Side chain replacements in a minibinder against a Phenylobacterium DUF2188 protein

The binder covers a patch of the DUF2188 domain-containing protein from Phenylobacterium where a helix, several strands and nearby loops meet, mixing hydrophobic side chains with polar and charged ones.

Target sequence: MPREFQISVSPVEGGWSVRCDGAVQPLMFLSGARAEDQARALARRLSLYGDIARVLVHDRTSRLVGATCYFGAREPLHAVA

Starting binder, a helical design of 66 residues: SAEEQKESMKKKLSGSEQKMLEKLMKLYEKAMKEGDKKAEKEMKKMLLNLKSPTVKLLFLLLVMPN

All structures and binding outcomes here are computed predictions, not measurements. Each variant is made from the best design so far and compared with it.

1. Is K44E+T54A a predicted upgrade? Result: Yes, a large upgrade. In the binder's third helix, K44 only grazes target Y49, whereas E44 rests against it. In the fourth helix, T54 gives up a hydrogen bond to the backbone of target G22, and the smaller A54 just brushes target G22 and V24. These contacts do not readily explain so large a gain, and neither replacement can take the credit alone. Both are carried forward.

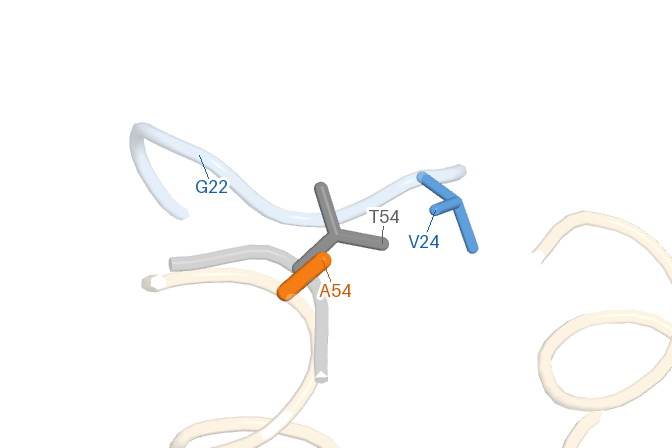
T54A beside target G22 and V24, with the old side chain in gray, the new one in orange and the target's residues in blue. These views use one predicted model apiece and draw its polar contacts as dashes; a bond that most other predictions lack is treated as absent in the text.

2. Plainly put, does A2M help or harm predicted binding? Result: It helps. Near the start of the binder's first helix, A2 makes no consistent contact with the target, while M2 reaches target L27 and F29. Binder Q5 loses its own contact with L27, but laying a long, flexible side chain over this hydrophobic patch probably more than compensates. A2M is kept.

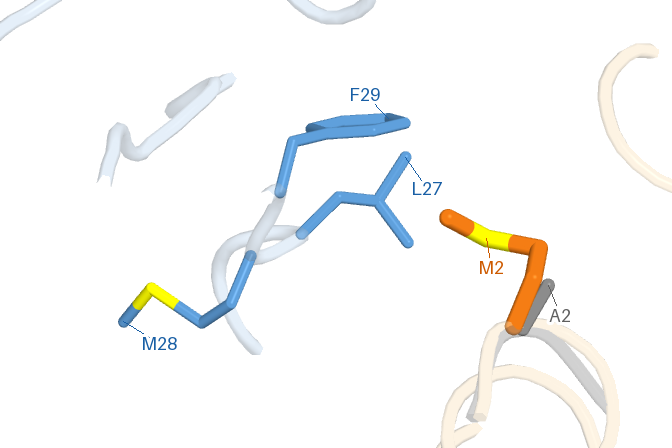
A2M with target L27, M28 and F29.

3. If I am considering ordering K56Q, should I expect it to bind better or worse than the best design so far? Result: Far worse; predicted binding drops sharply. K56, in the binder's fourth helix, lies against target L46 and forms a salt bridge with target D51. With glutamine there, the binder cannot be placed reliably on the target. Loss of the charge pair is a likely cause, and K56 stays.

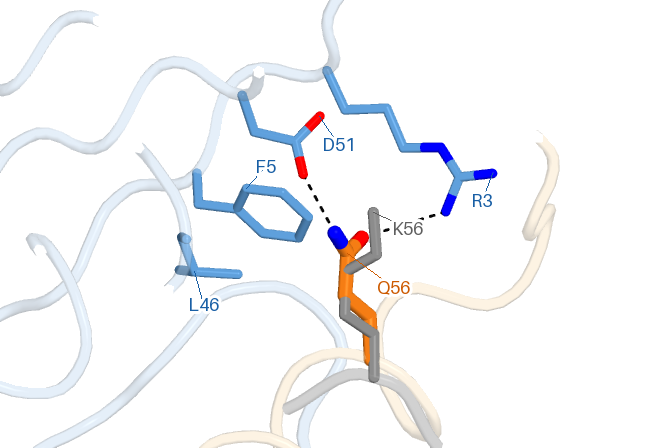
K56Q with target R3, F5, L46 and D51.

4. How does predicted affinity change with K12F+L57F? Result: It falls steeply. In the first helix, F12 keeps the lysine's contact with target V24 but cannot make its hydrogen bond to target Q25. In the fourth, L57 nestles among target F5, C20, G22, A23, L42 and L46, whereas F57 leaves F5, G22 and L46 and picks up L27. Binder M9 also gains target L27, and binder L60 loses target L42. The ring may fit this hollow poorly, though the lost hydrogen bond could matter too. Neither replacement is kept.

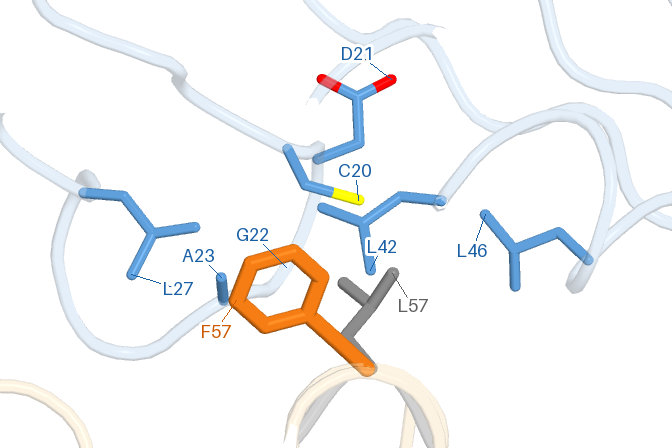
L57F among target C20, G22, A23, L27, L42 and L46.

5. Could you say whether P53H is expected to favor binding? Result: No, it is unfavorable. P53, early in the binder's fourth helix, sits against target R3, F5 and G22. H53 keeps these neighbors and adds a hydrogen bond to R3, while binder L57 loses touch with target G22. The contacts do not clearly account for the decline, but proline's compact, rigid ring may seat the start of the helix better. P53 stays.

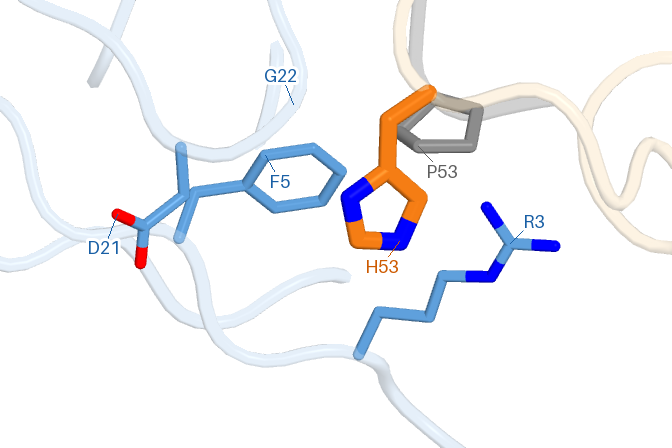
P53H beside target R3, F5, D21 and G22.

6. Is Q5W+M9Q an upgrade in modelled binding? Result: No, a large downgrade. Both positions lie in the binder's first helix. Q5 touches target M28 and hydrogen bonds to its backbone; W5 instead lies over target A23, Q25 and L27 and bonds to the Q25 backbone. M9 touches target V24 and Q25, while Q9 touches A23 and V24 and bonds to the V24 backbone. Elsewhere, binder K56 and N66 gain hydrogen bonds to target Y49 and R34 respectively, but binder K12 loses its bond to target Q25 and binder P53 leaves target G22. The new bonds apparently do not make up for the original arrangement. This variant cannot divide the blame, and both replacements are dropped.

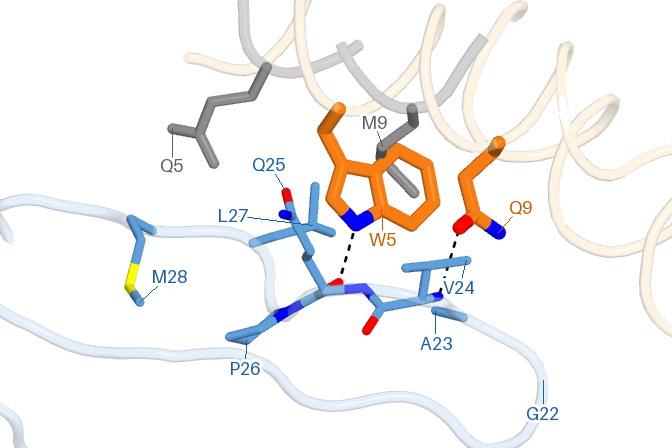
Q5W+M9Q along the target stretch from G22 to M28.

7. Does Q5F help or harm binding in the prediction? Result: It harms it greatly. Binder F5 lies against target Q25, P26 and L27, but its side chain cannot reproduce glutamine's hydrogen bond to the target M28 backbone. Further along the helix, binder M9 loses target V24 and Q25, and binder K12 loses its bond to Q25, although binder K56 gains one to the target Y49 backbone. This suggests that glutamine helps align the whole first helix, and Q5 stays.

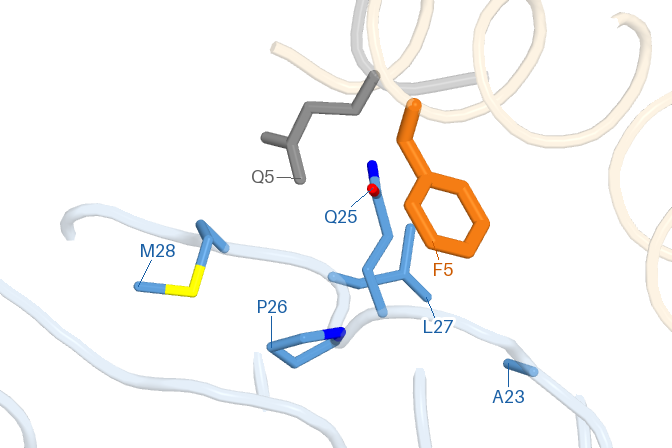
Q5F with target A23, Q25, P26, L27 and M28.

8. Before I order L57I, is it predicted to bind better or worse than the best design so far? Result: Better; predicted binding improves. Binder I57 keeps the leucine's contacts with target F5, C20, G22 and A23 and gives up L42 and L46. Meanwhile binder Q5 regains target L27, and binder K56 adds a hydrogen bond to the target Y49 backbone. Isoleucine has leucine's size but branches closer to the backbone, which may let the surrounding interface settle more comfortably. L57I is carried forward.

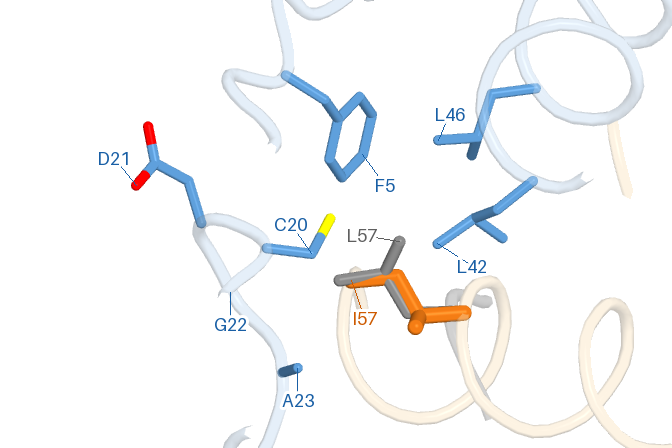
L57I among target F5, C20, G22, A23, L42 and L46.

9. What happens to predicted affinity with P53Q+M64W? Result: It falls a long way. Binder Q53 touches target R3, F5 and G22 just as proline does. In the binder's closing loop, M64 lies along the target helix at Q38, A41, L42 and R45, whereas W64 holds only R45, adding a hydrogen bond from its own backbone. Binder L60 also loses target L42. A rigid indole may follow this surface less well than methionine, but removing the proline could contribute. Neither replacement is kept.

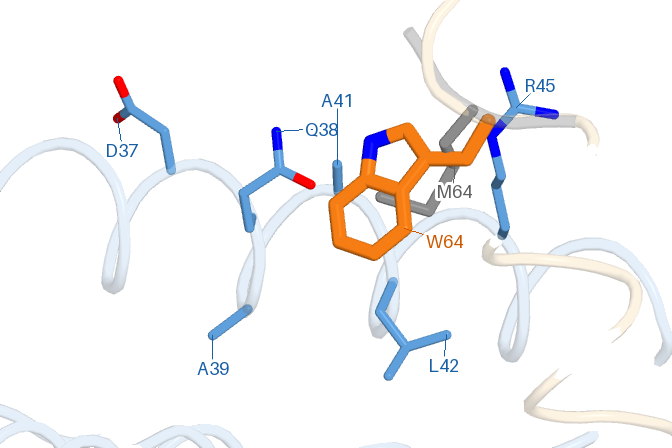
M64W beside target Q38, A41, L42 and R45.

10. May I ask whether K56R+L60F is a favorable change for predicted binding? Result: No, unfavorable. Binder R56 preserves the salt bridge with target D51 and the contact with L46, and reaches target F5. However, it loses the bond to the target Y49 backbone and brings its positive charge close to target R3, which binder P53 no longer touches. A turn along the fourth helix, F60 keeps target R45, L46 and Y49 but loses L42. Charge repulsion, poorer hydrophobic fit or both may be responsible, and K56 and L60 stay.

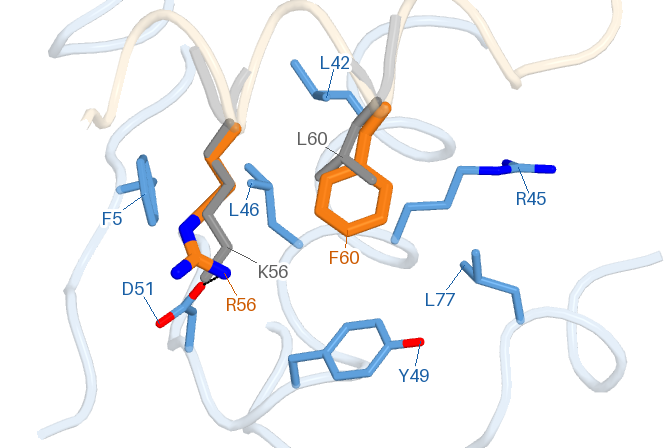
K56R+L60F with target F5, L42, R45, L46, Y49 and D51.

11. Is K56Y expected to be an upgrade? Result: No, a downgrade. Binder Y56 spreads over target R3, F5, L46 and D51 and hydrogen bonds to D51, at the cost of the salt bridge and the bond to the target Y49 backbone. Nearby, the backbones of binder L47 and L50 bond to target R3 and binder I57 reaches target L46, while binder L48 leaves target Y49 and binder P53 leaves target R3 and F5. A neutral hydrogen bond seems only a partial substitute for lysine's charge pair, so K56 stays.

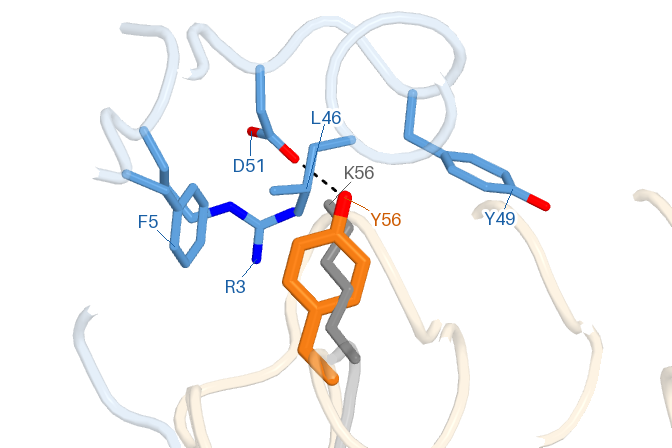
K56Y with target R3, F5, L46, Y49 and D51.

12. In plain terms, does K51S help or harm computed binding? Result: Neither, really. This residue, in the loop before the binder's fourth helix, hydrogen bonds to target R3 through its backbone. Serine makes the same bond, which probably explains why the exchange matters so little. The best design so far keeps K51.

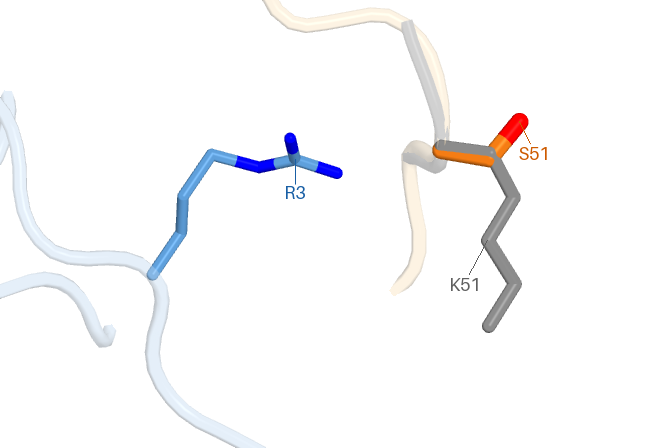
K51S beside target R3.

13. Suppose I order M9Y: is it expected to bind better or worse than the best design so far? Result: Worse; predicted binding drops. Binder Y9 retains methionine's contacts with target V24 and Q25 and adds A23, so no lost contact explains the result. A flexible chain may simply conform to this target loop better than a flat ring does. M9 stays.

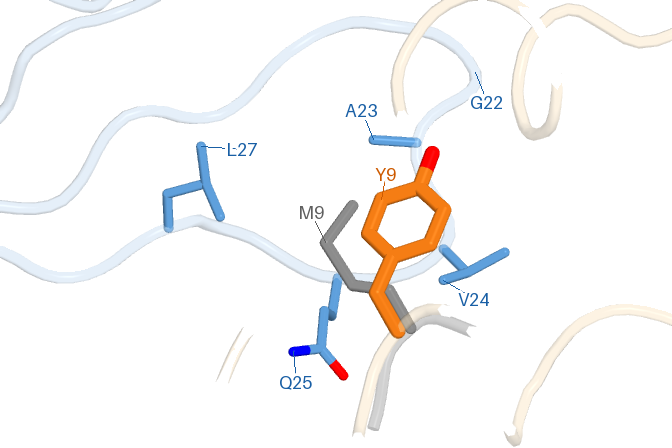
M9Y with target G22, A23, V24, Q25 and L27.

14. How would you describe predicted affinity after K56N? Result: It falls sharply. Asparagine is short and neutral, so it cannot supply lysine's salt bridge with target D51 and probably cannot reach target L46 and the Y49 backbone in the same way. As with glutamine, no dependable bound arrangement emerges, leaving no new contacts to interpret. K56 stays.

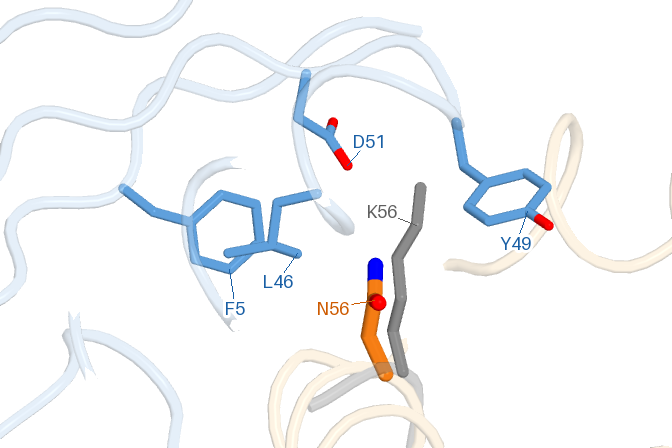
K56N, laid onto the earlier design's pose, with target F5, L46, Y49 and D51.

15. Would you tell me whether M9F+M25E is predicted to be favorable? Result: No, strongly unfavorable. Like tyrosine, binder F9 adds target A23 to the contacts with V24 and Q25. Position 25, in the binder's second helix, has no lasting contact with the target as either methionine or glutamate. The contacts leave the size of the drop unexplained. The ring may fit poorly or the new charge may disturb the binder's own fold, and neither replacement is kept.

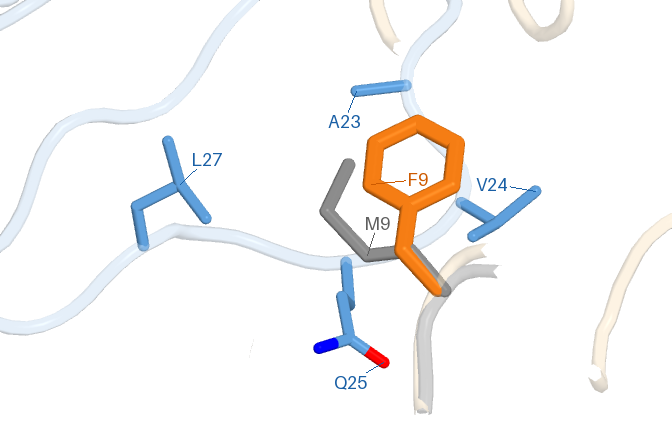
M9F with target A23, V24, Q25 and L27.

16. Is Q5W on its own a predicted upgrade? Result: No, a large downgrade. Binder W5 keeps target L27, adds A23 and Q25, and trades the hydrogen bond to the target M28 backbone for bonds to the Q25 and P26 backbones. Binder M9 shifts from target Q25 to A23, which binder I57 loses. Target R3 parts from binder P53, bonds to the backbone of binder L50 and comes near the like charge of binder K56. Tryptophan is therefore damaging without M9Q, plausibly because, like phenylalanine, it abandons M28 and displaces its neighbors. Q5 stays.

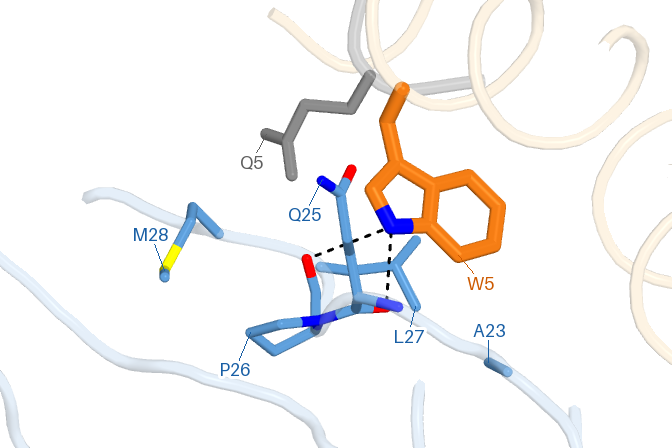
Q5W with target A23, Q25, P26, L27 and M28.

The best design overall carries A2M+K44E+T54A+L57I. It is predicted to bind far better than the starting design, and its interface is modelled with confidence.

Final sequence: SMEEQKESMKKKLSGSEQKMLEKLMKLYEKAMKEGDKKAEKEMEKMLLNLKSPAVKILFLLLVMPN

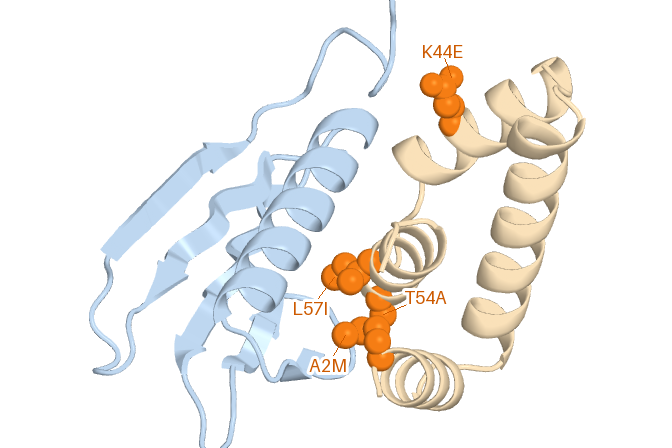
The final complex, with the target in pale blue, the binder in pale orange and the side chains that differ from the start as orange spheres.

What does this target want from a binder? Along the binder's first helix, the predictions favor methionine at 2 to cover target L27 and F29, glutamine at 5 to bond to the target M28 backbone, and methionine at 9 against target V24 and Q25. Binder S8 and K12 supply hydrogen bonds to that same Q25.

In the fourth helix, they favor proline at 53, lysine at 56 to pair with target D51, and isoleucine at 57 against target F5, C20, G22 and A23. Binder L60, L61 and M64 cover the target helix around L42 with nonaromatic hydrophobic side chains. Binder E44 and A54 are favored as a pair, while position 51 works through its backbone and accepts lysine or serine.

The predictions argue most strongly against aromatic rings at binder position 5 and neutral amides at 56, and also against tyrosine at 9 or 56 and histidine at 53. Rings at 12, 57, 60 and 64 are suspect, though each is tested only alongside another replacement. On this surface, bulkier side chains often add contacts while predicted binding falls, so a new contact should be weighed against those it displaces.